Editing a minibinder against a Dehalococcoidia thioredoxin-like protein

The binder covers a surface made mostly of loops, bordered by short stretches of strand and helix, on a thioredoxin-like fold domain-containing protein from a Dehalococcoidia bacterium. This surface offers nonpolar side chains, exposed backbone and some arginines. All structures and outcomes here, including every statement about affinity, come from computation rather than measurement.

Target sequence: MAQRELYLYVVDGCETCQRARARLESCKTIAARGTLVVRSLSEPSTKRPAALVGVPSVMLEGEIIAMGTPDCCAVGALLAAMDRE

Starting binder, 94 residues: HNNIYISAKEFKEEMGLSPKELRKIIKKSPKEARELYELWESGKISDDETMIRLQKEFVKASLKEKIKLALAIIAFGALFLLSGNDYYFYFDFN

Backbone model:
Amino acid sequence: MAQRELYLYVVDGCETCQRARARLESCKTIAARGTLVVRSLSEPSTKRPAALVGVPSVMLEGEIIAMGTPDCCAVGALLAAMDRE
Amino acid sequence: HNNIYISAKEFKEEMGLSPKELRKIIKKSPKEARELYELWESGKISDDETMIRLQKEFVKASLKEKIKLALAIIAFGALFLLSGNDYYFYFDFN
Repeated sequence: MAQRELYLYVVDGCETCQRARARLESCKTIAARGTLVVRSLSEPSTKRPAALVGVPSVMLEGEIIAMGTPDCCAVGALLAAMDRE
Repeated sequence: HNNIYISAKEFKEEMGLSPKELRKIIKKSPKEARELYELWESGKISDDETMIRLQKEFVKASLKEKIKLALAIIAFGALFLLSGNDYYFYFDFN
């Protein structure tokens, strides 16, 4: 099975970002199919993707697939659908 | 560089704009943002889906349109604070 990396982009001091992080880190359907990698734009070394305008954002394979406090089930369903192809 | 970092909450607080004024800003924005506004207002797409689509339009737009779309995105962000979604925006105009 392909192991997919989801990038969660956040900034320091962003309450919505922390809620999104906590939700996604606890999401069993994501953990079963991929790895959540949290990237903070507050760190100078973090390279910002060209597609990124807002945070919190979830990026998969160069595409923004969710923002705000995403529904864990929706993200998990997307990953499951990608695995069936 | 030409990078602008804007909190939707700070923008709303500093500008003091009402929801009606924010909607007026969006209604004067490019067609793509106005169309997304209609979908969002009618309940057909969520706050998050609206923002995802706005980001895609911003990325592919010309510089002149990027400026107009950035204003629209900030106005949407301020409206979405009512739903408890606080967005932080990073605009790259290069």

The starting binder rests its fourth helix on target Ala51, Val53, Ala66 and Met67. Its second strand pairs with the backbone of target Val53 and Val55, and the loop before that strand reaches target Thr16 and Arg19. Edits always refer to the binder. Each trial is made on, and compared with, the best design so far, called the template.

1. D86P + Y90I is expected to reduce affinity. In the template, binder Asp86 makes a backbone hydrogen bond to target Thr16, while binder Tyr90 lies against target Arg48 and pairs with Val53. The variant cannot be placed reliably. Proline restricts a loop and lacks an amide hydrogen, but either edit could be responsible.

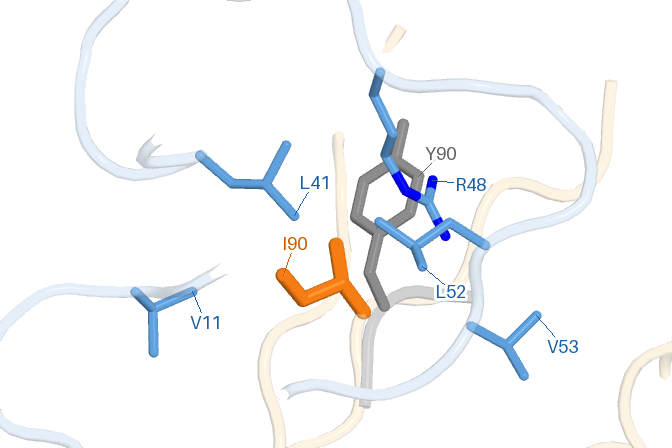
Y90I near target Val11, Leu41, Arg48 and Val53, with the old side chain gray, the new one orange and target residues blue. Only one of the repeated predictions is pictured each time, with dashes for its possible hydrogen bonds; the text follows the consensus of the predictions, so the two can differ.

2. Y5H leaves predicted affinity about the same. Binder Tyr5, on the first strand, touches target Val11, whereas histidine keeps no lasting contact. Binder Tyr88 also loses its hydrogen bond to the backbone of target Gly13. Both interactions appear dispensable, and the template is unchanged.

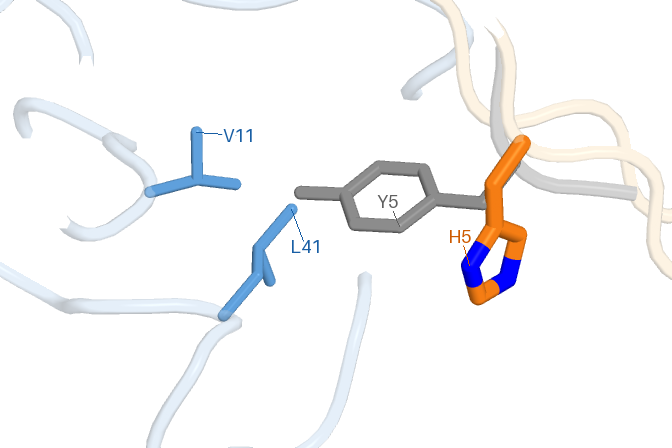
Y5H beside target Val11 and Leu41.

3. With F89N, affinity is expected to fall. Binder Phe89, on the second strand, only grazes target Val53 and Gly54, yet asparagine leaves no dependable model of the complex. The ring may support the binder's own structure, and asparagine is also less suited to a strand.

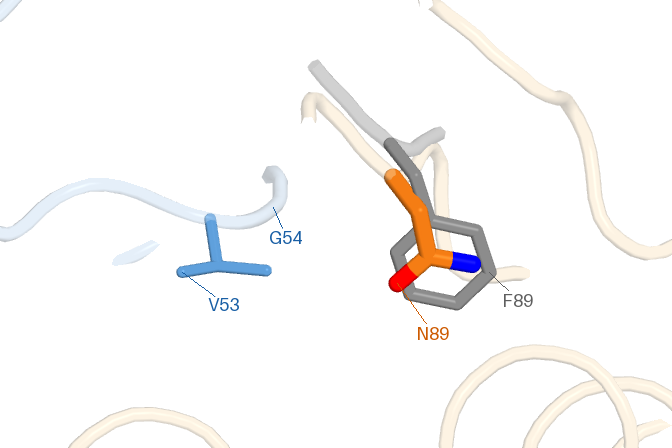
F89N next to target Val53 and Gly54.

4. Y88H is expected to enhance affinity and becomes the template. Histidine keeps the tyrosine's packing against target Val11, Cys14 and Val55, along with the backbone pairing to Val55. The hydrogen bond to target Gly13 goes, as does binder Tyr5's contact with Val11. A smaller ring may sit more comfortably here, although no new contact accounts for the gain.

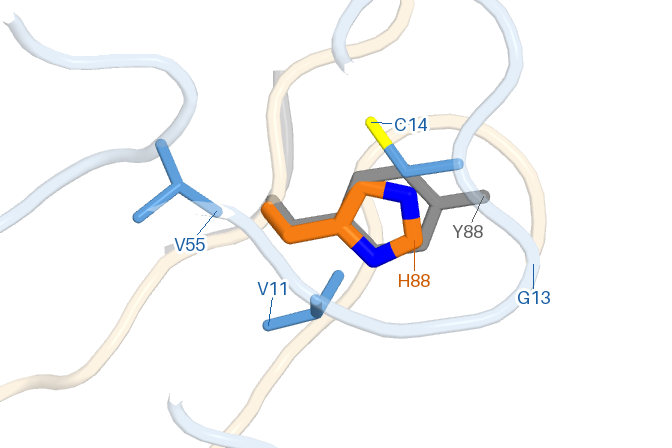
Y88H among target Val11, Gly13, Cys14 and Val55.

5. Lower affinity is predicted for Y90D. Binder Tyr90 now spans target Val11, Leu41 and Arg48 while pairing with Val53. Aspartate might seem a natural partner for the arginine, but no reliable binding arrangement emerges. Its short side chain and poor strand propensity are possible causes.

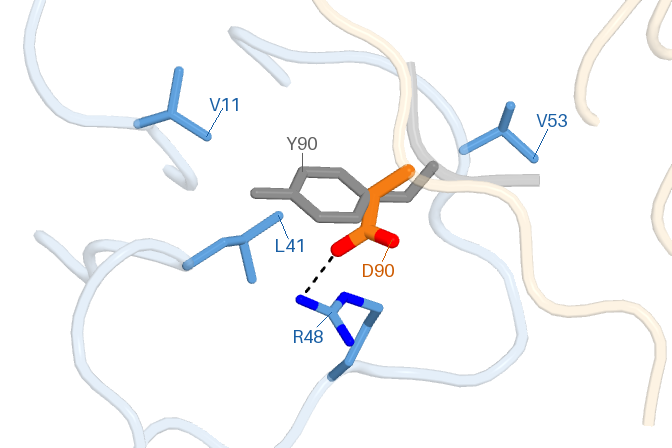
Y90D facing target Val11, Leu41, Arg48 and Val53.

6. D48F + Y90H is expected to weaken binding. On the fourth helix, binder Phe48 extends the aspartate's contact with target Met67 to Ile65 and Ala66. Binder His90 gains hydrogen bonding to target Arg48 but lets go of Val11. Neighboring contacts shift, and binder Gln55 stops hydrogen bonding to the backbone of target Val53 and Gly54. The bulky phenylalanine may displace the helix, though the edits cannot be separated.

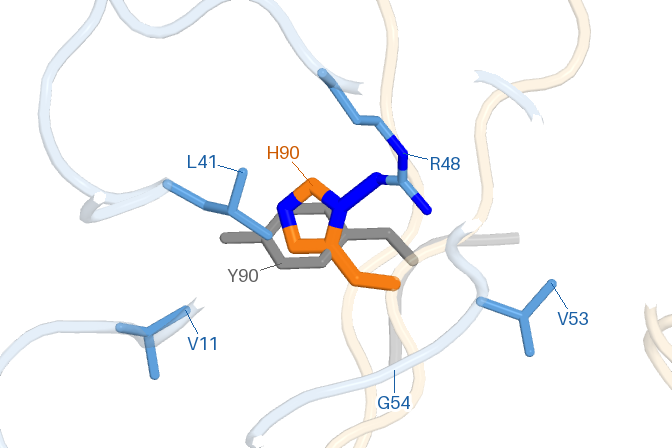
Y90H with target Val11, Leu41, Arg48, Val53 and Gly54.

7. H88M + Y90H also lowers expected affinity. These binder positions pair with target Val55 and Val53, and their rings both lean on Val11. With a flexible methionine at one and a smaller ring at the other, the complex is too uncertain to read. The strand may lose its seating through either change.

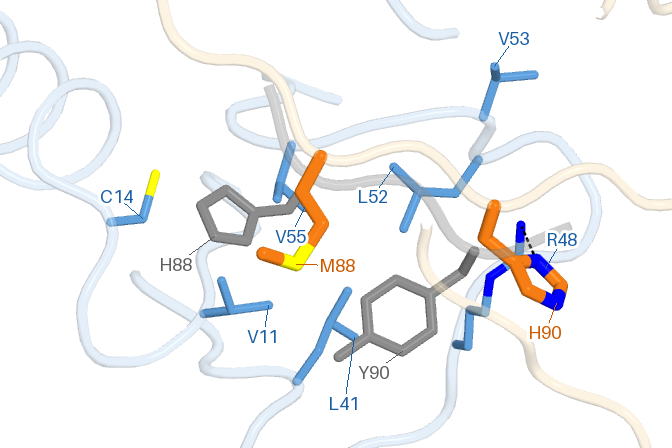
H88M + Y90H near target Val11, Cys14, Leu41, Arg48, Val53 and Val55.

8. D48S + I67R is expected to enhance affinity, and both edits are carried forward. Binder Asp48 merely rests against target Met67, whereas serine hydrogen bonds to that residue's backbone. Binder Asn85 also settles against target Thr16. Binder position 67, on the fifth helix, has no stable target contact as isoleucine or arginine. A small hydroxyl fitting close to the backbone is a plausible explanation, but is not tested alone.

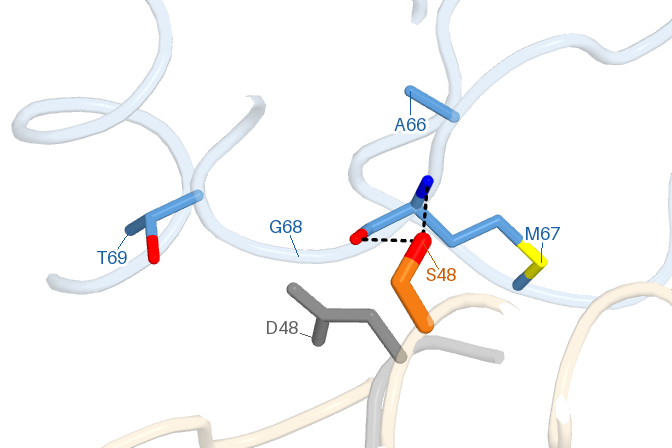
D48S beside target Ala66, Met67, Gly68 and Thr69.

9. Predicted affinity drops with D92Q. Binder Asp92, on the second strand, forms a salt bridge with target Arg48 in this template. Neutral glutamine makes no persistent contact in its place, suggesting that the negative charge is useful.

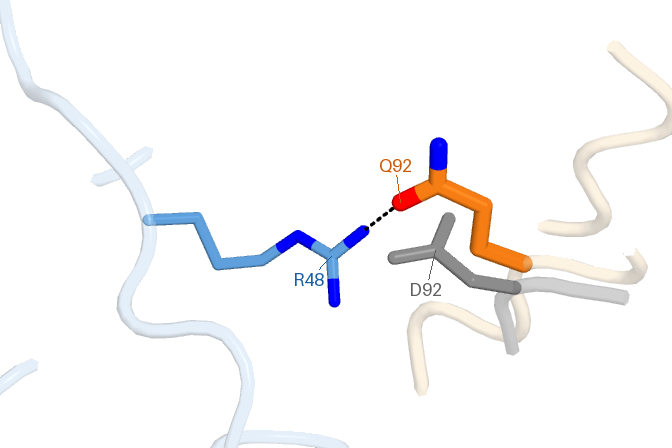
D92Q opposite target Arg48.

10. Y90I, this time alone, is expected to reduce affinity. Isoleucine preserves the backbone pairing with target Val53 and the packing on Leu41 and Arg48, but no longer reaches Val11. Being nonpolar and suited to a strand is apparently not enough; tyrosine's length or polar tip may matter.

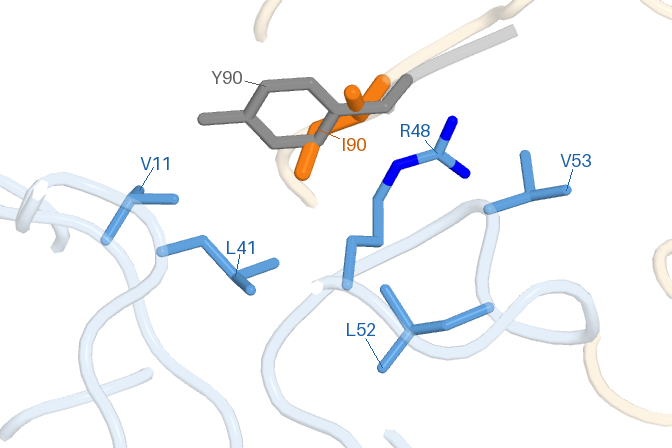
Y90I with target Val11, Leu41, Arg48, Leu52 and Val53.

11. G84Y + N85S makes little difference to predicted affinity and is not kept. The binder loop gives up Gly84's backbone hydrogen bond to target Arg19 and Asn85's contact with Thr16, while the new tyrosine just brushes target Met67. Binder Ser48 and Gln55 lose their hydrogen bonds too. New contacts may compensate: binder Tyr5 meets target Val11, Gln55 meets Ile64, and Tyr87 hydrogen bonds to the Gly54 backbone.

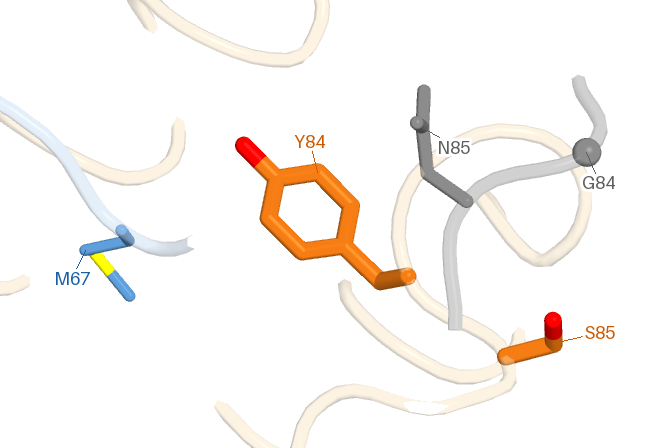
G84Y + N85S near target Met67, with the old binder laid onto the new pose.

12. S48D + V59A is expected to reduce affinity sharply. Returning binder position 48 to aspartate exchanges the hydrogen bond to the target Met67 backbone for simple packing. Further along the helix, alanine still touches target Ala51, but has less nonpolar surface than valine. The result agrees with a preference for serine, although the trimmed valine could contribute as well.

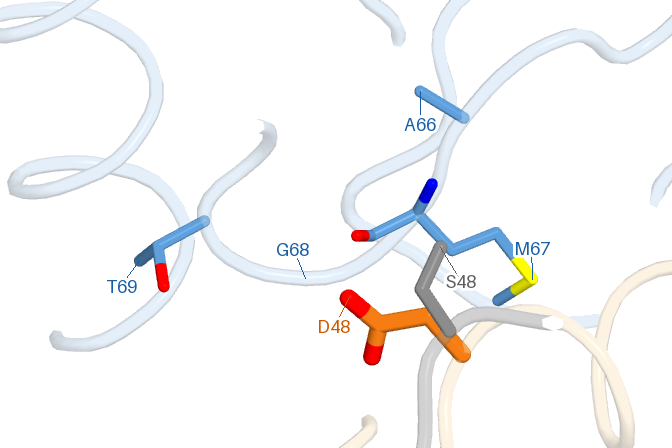
S48D beside target Ala66, Met67, Gly68 and Thr69.

13. Q55N is predicted to be roughly neutral. The shorter binder amide hydrogen bonds to the backbone of target Ala51 and Val53 instead of Val53 and Gly54, and no longer touches Met67. This target loop seems able to accept an amide at either length. The template retains glutamine.

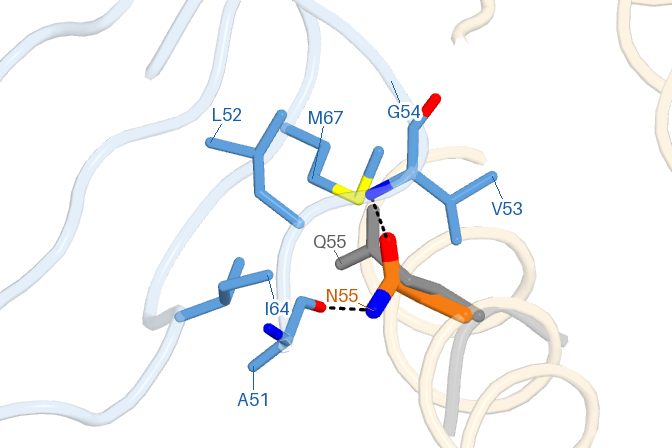
Q55N near target Ala51, Val53, Gly54 and Met67.

14. For M51L + F89I, a large loss of affinity is expected. In the template, binder Met51 lies against target Met67 and binder Phe89 covers target Gly54. Both replacements are nonpolar, yet the variant finds no convincing placement. Side-chain shape probably matters at one or both sites.

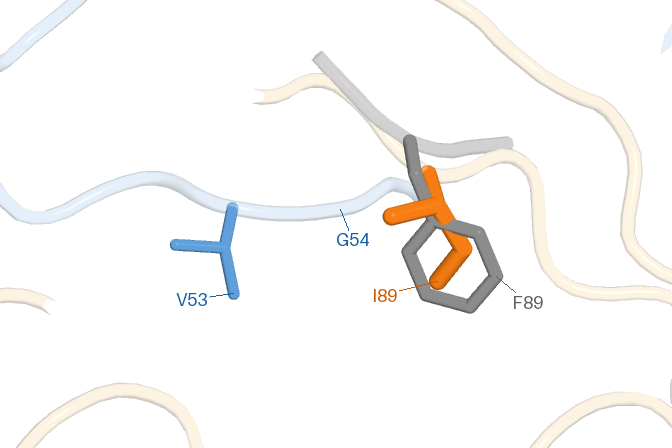
F89I next to target Val53 and Gly54.

15. L82K + Y90E leaves expected affinity essentially unchanged and is set aside. Binder position 82, on the fifth helix, makes no lasting target contact either way. Binder Glu90 loses target Val11 and Leu41, but keeps the Val53 pairing and Arg48 packing and adds a backbone hydrogen bond to Arg48. Binder Asn85 also reaches target Gly68. These gains may offset the missing ring, and the contrast with Y90D suggests that negative charge alone is not the obstacle.

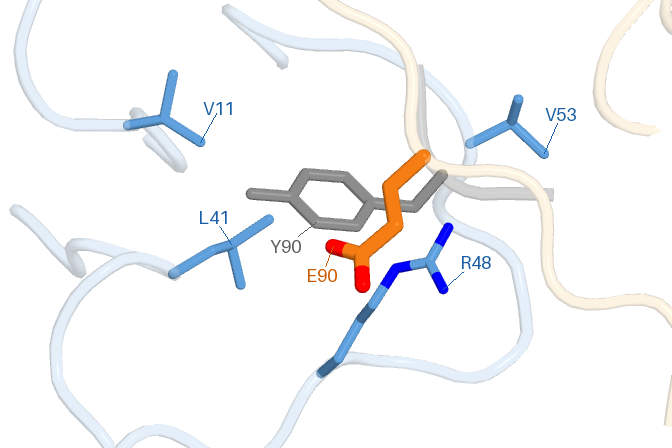
Y90E facing target Val11, Leu41, Arg48 and Val53.

16. Affinity is expected to rise with A33I + D86N, which becomes the template. Binder position 33, on the third helix, has no steady contact with the target before or after. Binder Asn86 keeps the aspartate's backbone hydrogen bond to target Thr16. The contacts do not explain the gain; removing a loop charge or improving the binder's internal packing could each help.

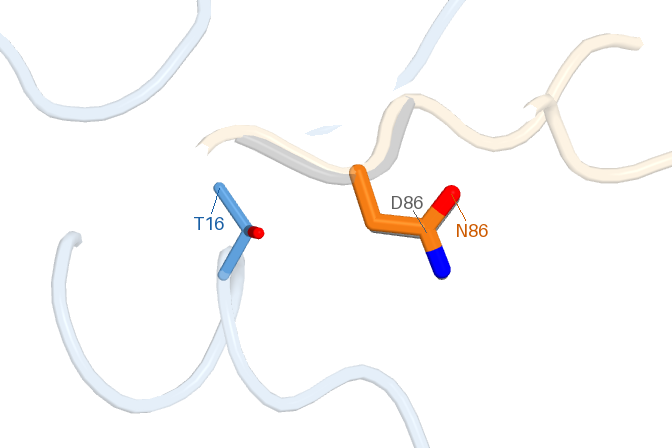
D86N beside target Thr16.

17. D47E is expected to enhance affinity and is carried forward. Neither acid holds a contact with the target from this spot on the fourth helix. Glutamate generally favors helices more than aspartate does, so it may steady the segment bearing binder Ser48 and Met51.

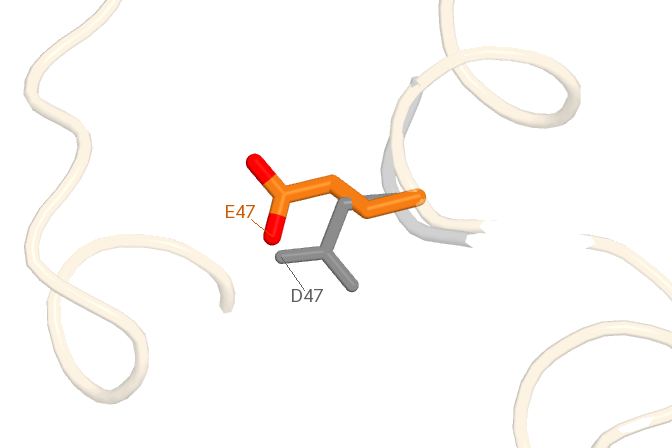
D47E, with no target residue close enough to be drawn.

18. M51L + N86L cuts predicted affinity steeply. Binder Leu51 still touches target Met67, and Leu86 retains the backbone hydrogen bond to Thr16. However, binder Gln55 loses its hydrogen bonds to target Val53 and Gly54 and its packing on Met67. Branched leucine may seat the helix differently from flexible methionine. M51L is common to this trial and trial 14, but is never isolated.

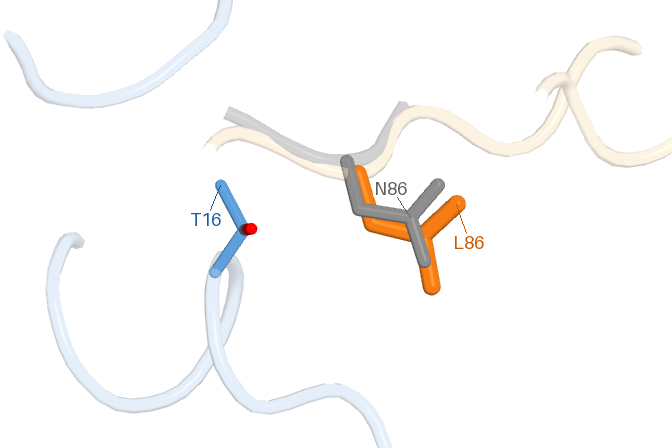
N86L beside target Thr16.

19. Y87T is expected to reduce affinity. Binder Tyr87 reaches from the loop onto target Met67 and Gly68, whereas threonine touches only Gly54. Binder Ile52 also leaves Met67, and Gln55 loses its hydrogen bonds to the target backbone. The large ring may help hold the neighboring helix in position.

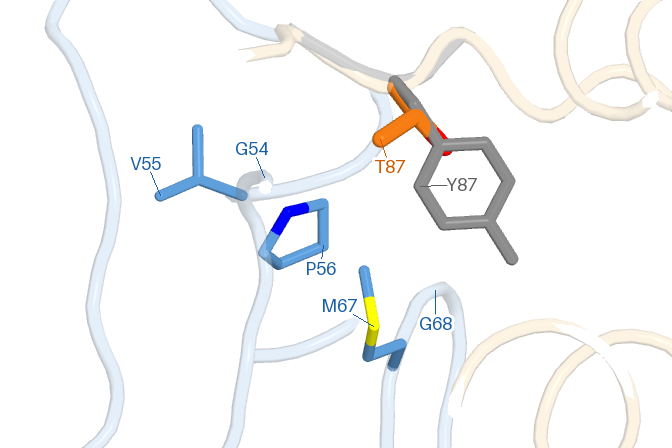
Y87T among target Gly54, Val55, Pro56, Met67 and Gly68.

The best design overall comes from trial 17 and carries A33I + D47E + D48S + I67R + D86N + Y88H. Its interface is modelled with confidence, and its expected affinity is far above that of the starting binder.

Final binder: HNNIYISAKEFKEEMGLSPKELRKIIKKSPKEIRELYELWESGKISESETMIRLQKEFVKASLKEKRKLALAIIAFGALFLLSGNNYHFYFDFN

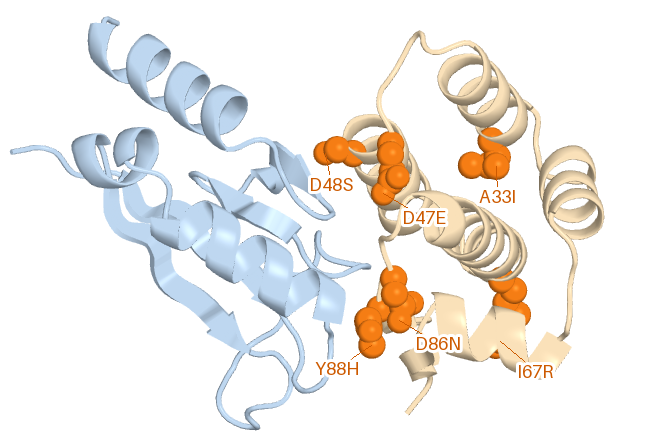
The final complex, with the target pale blue, the binder pale orange and side chains that differ from the start as orange spheres.

Against this target, the predictions favor a binder strand paired with the backbone of target Val53 and Val55. On that strand, they favor histidine at 88 against target Val11 and Cys14, phenylalanine at 89 over Gly54, and tyrosine at 90 across Val11, Leu41 and Arg48. Glutamate at 90 is tolerated, at least alongside L82K. Aspartate is preferred to glutamine at 92, although its salt bridge is not among the final contacts.

Around target Met67, the favored designs place a small hydroxyl at binder position 48, methionine at 51, isoleucine at 52 and a large ring at 87. Either amide serves at binder position 55, while Phe58 and Val59 cover target Val53 and Ala51. The binder loop from Gly84 to Asn86 meets target Thr16, Arg19 and Thr69 through backbone and polar groups. Away from the interface, glutamate is favored at binder position 47.

The predictions argue against threonine at binder position 87, asparagine at 89, and aspartate or isoleucine at 90. Proline or leucine at 86, methionine at 88, histidine at 90, phenylalanine at 48, leucine at 51, alanine at 59 and isoleucine at 89 also merit caution, though each appears only alongside another edit.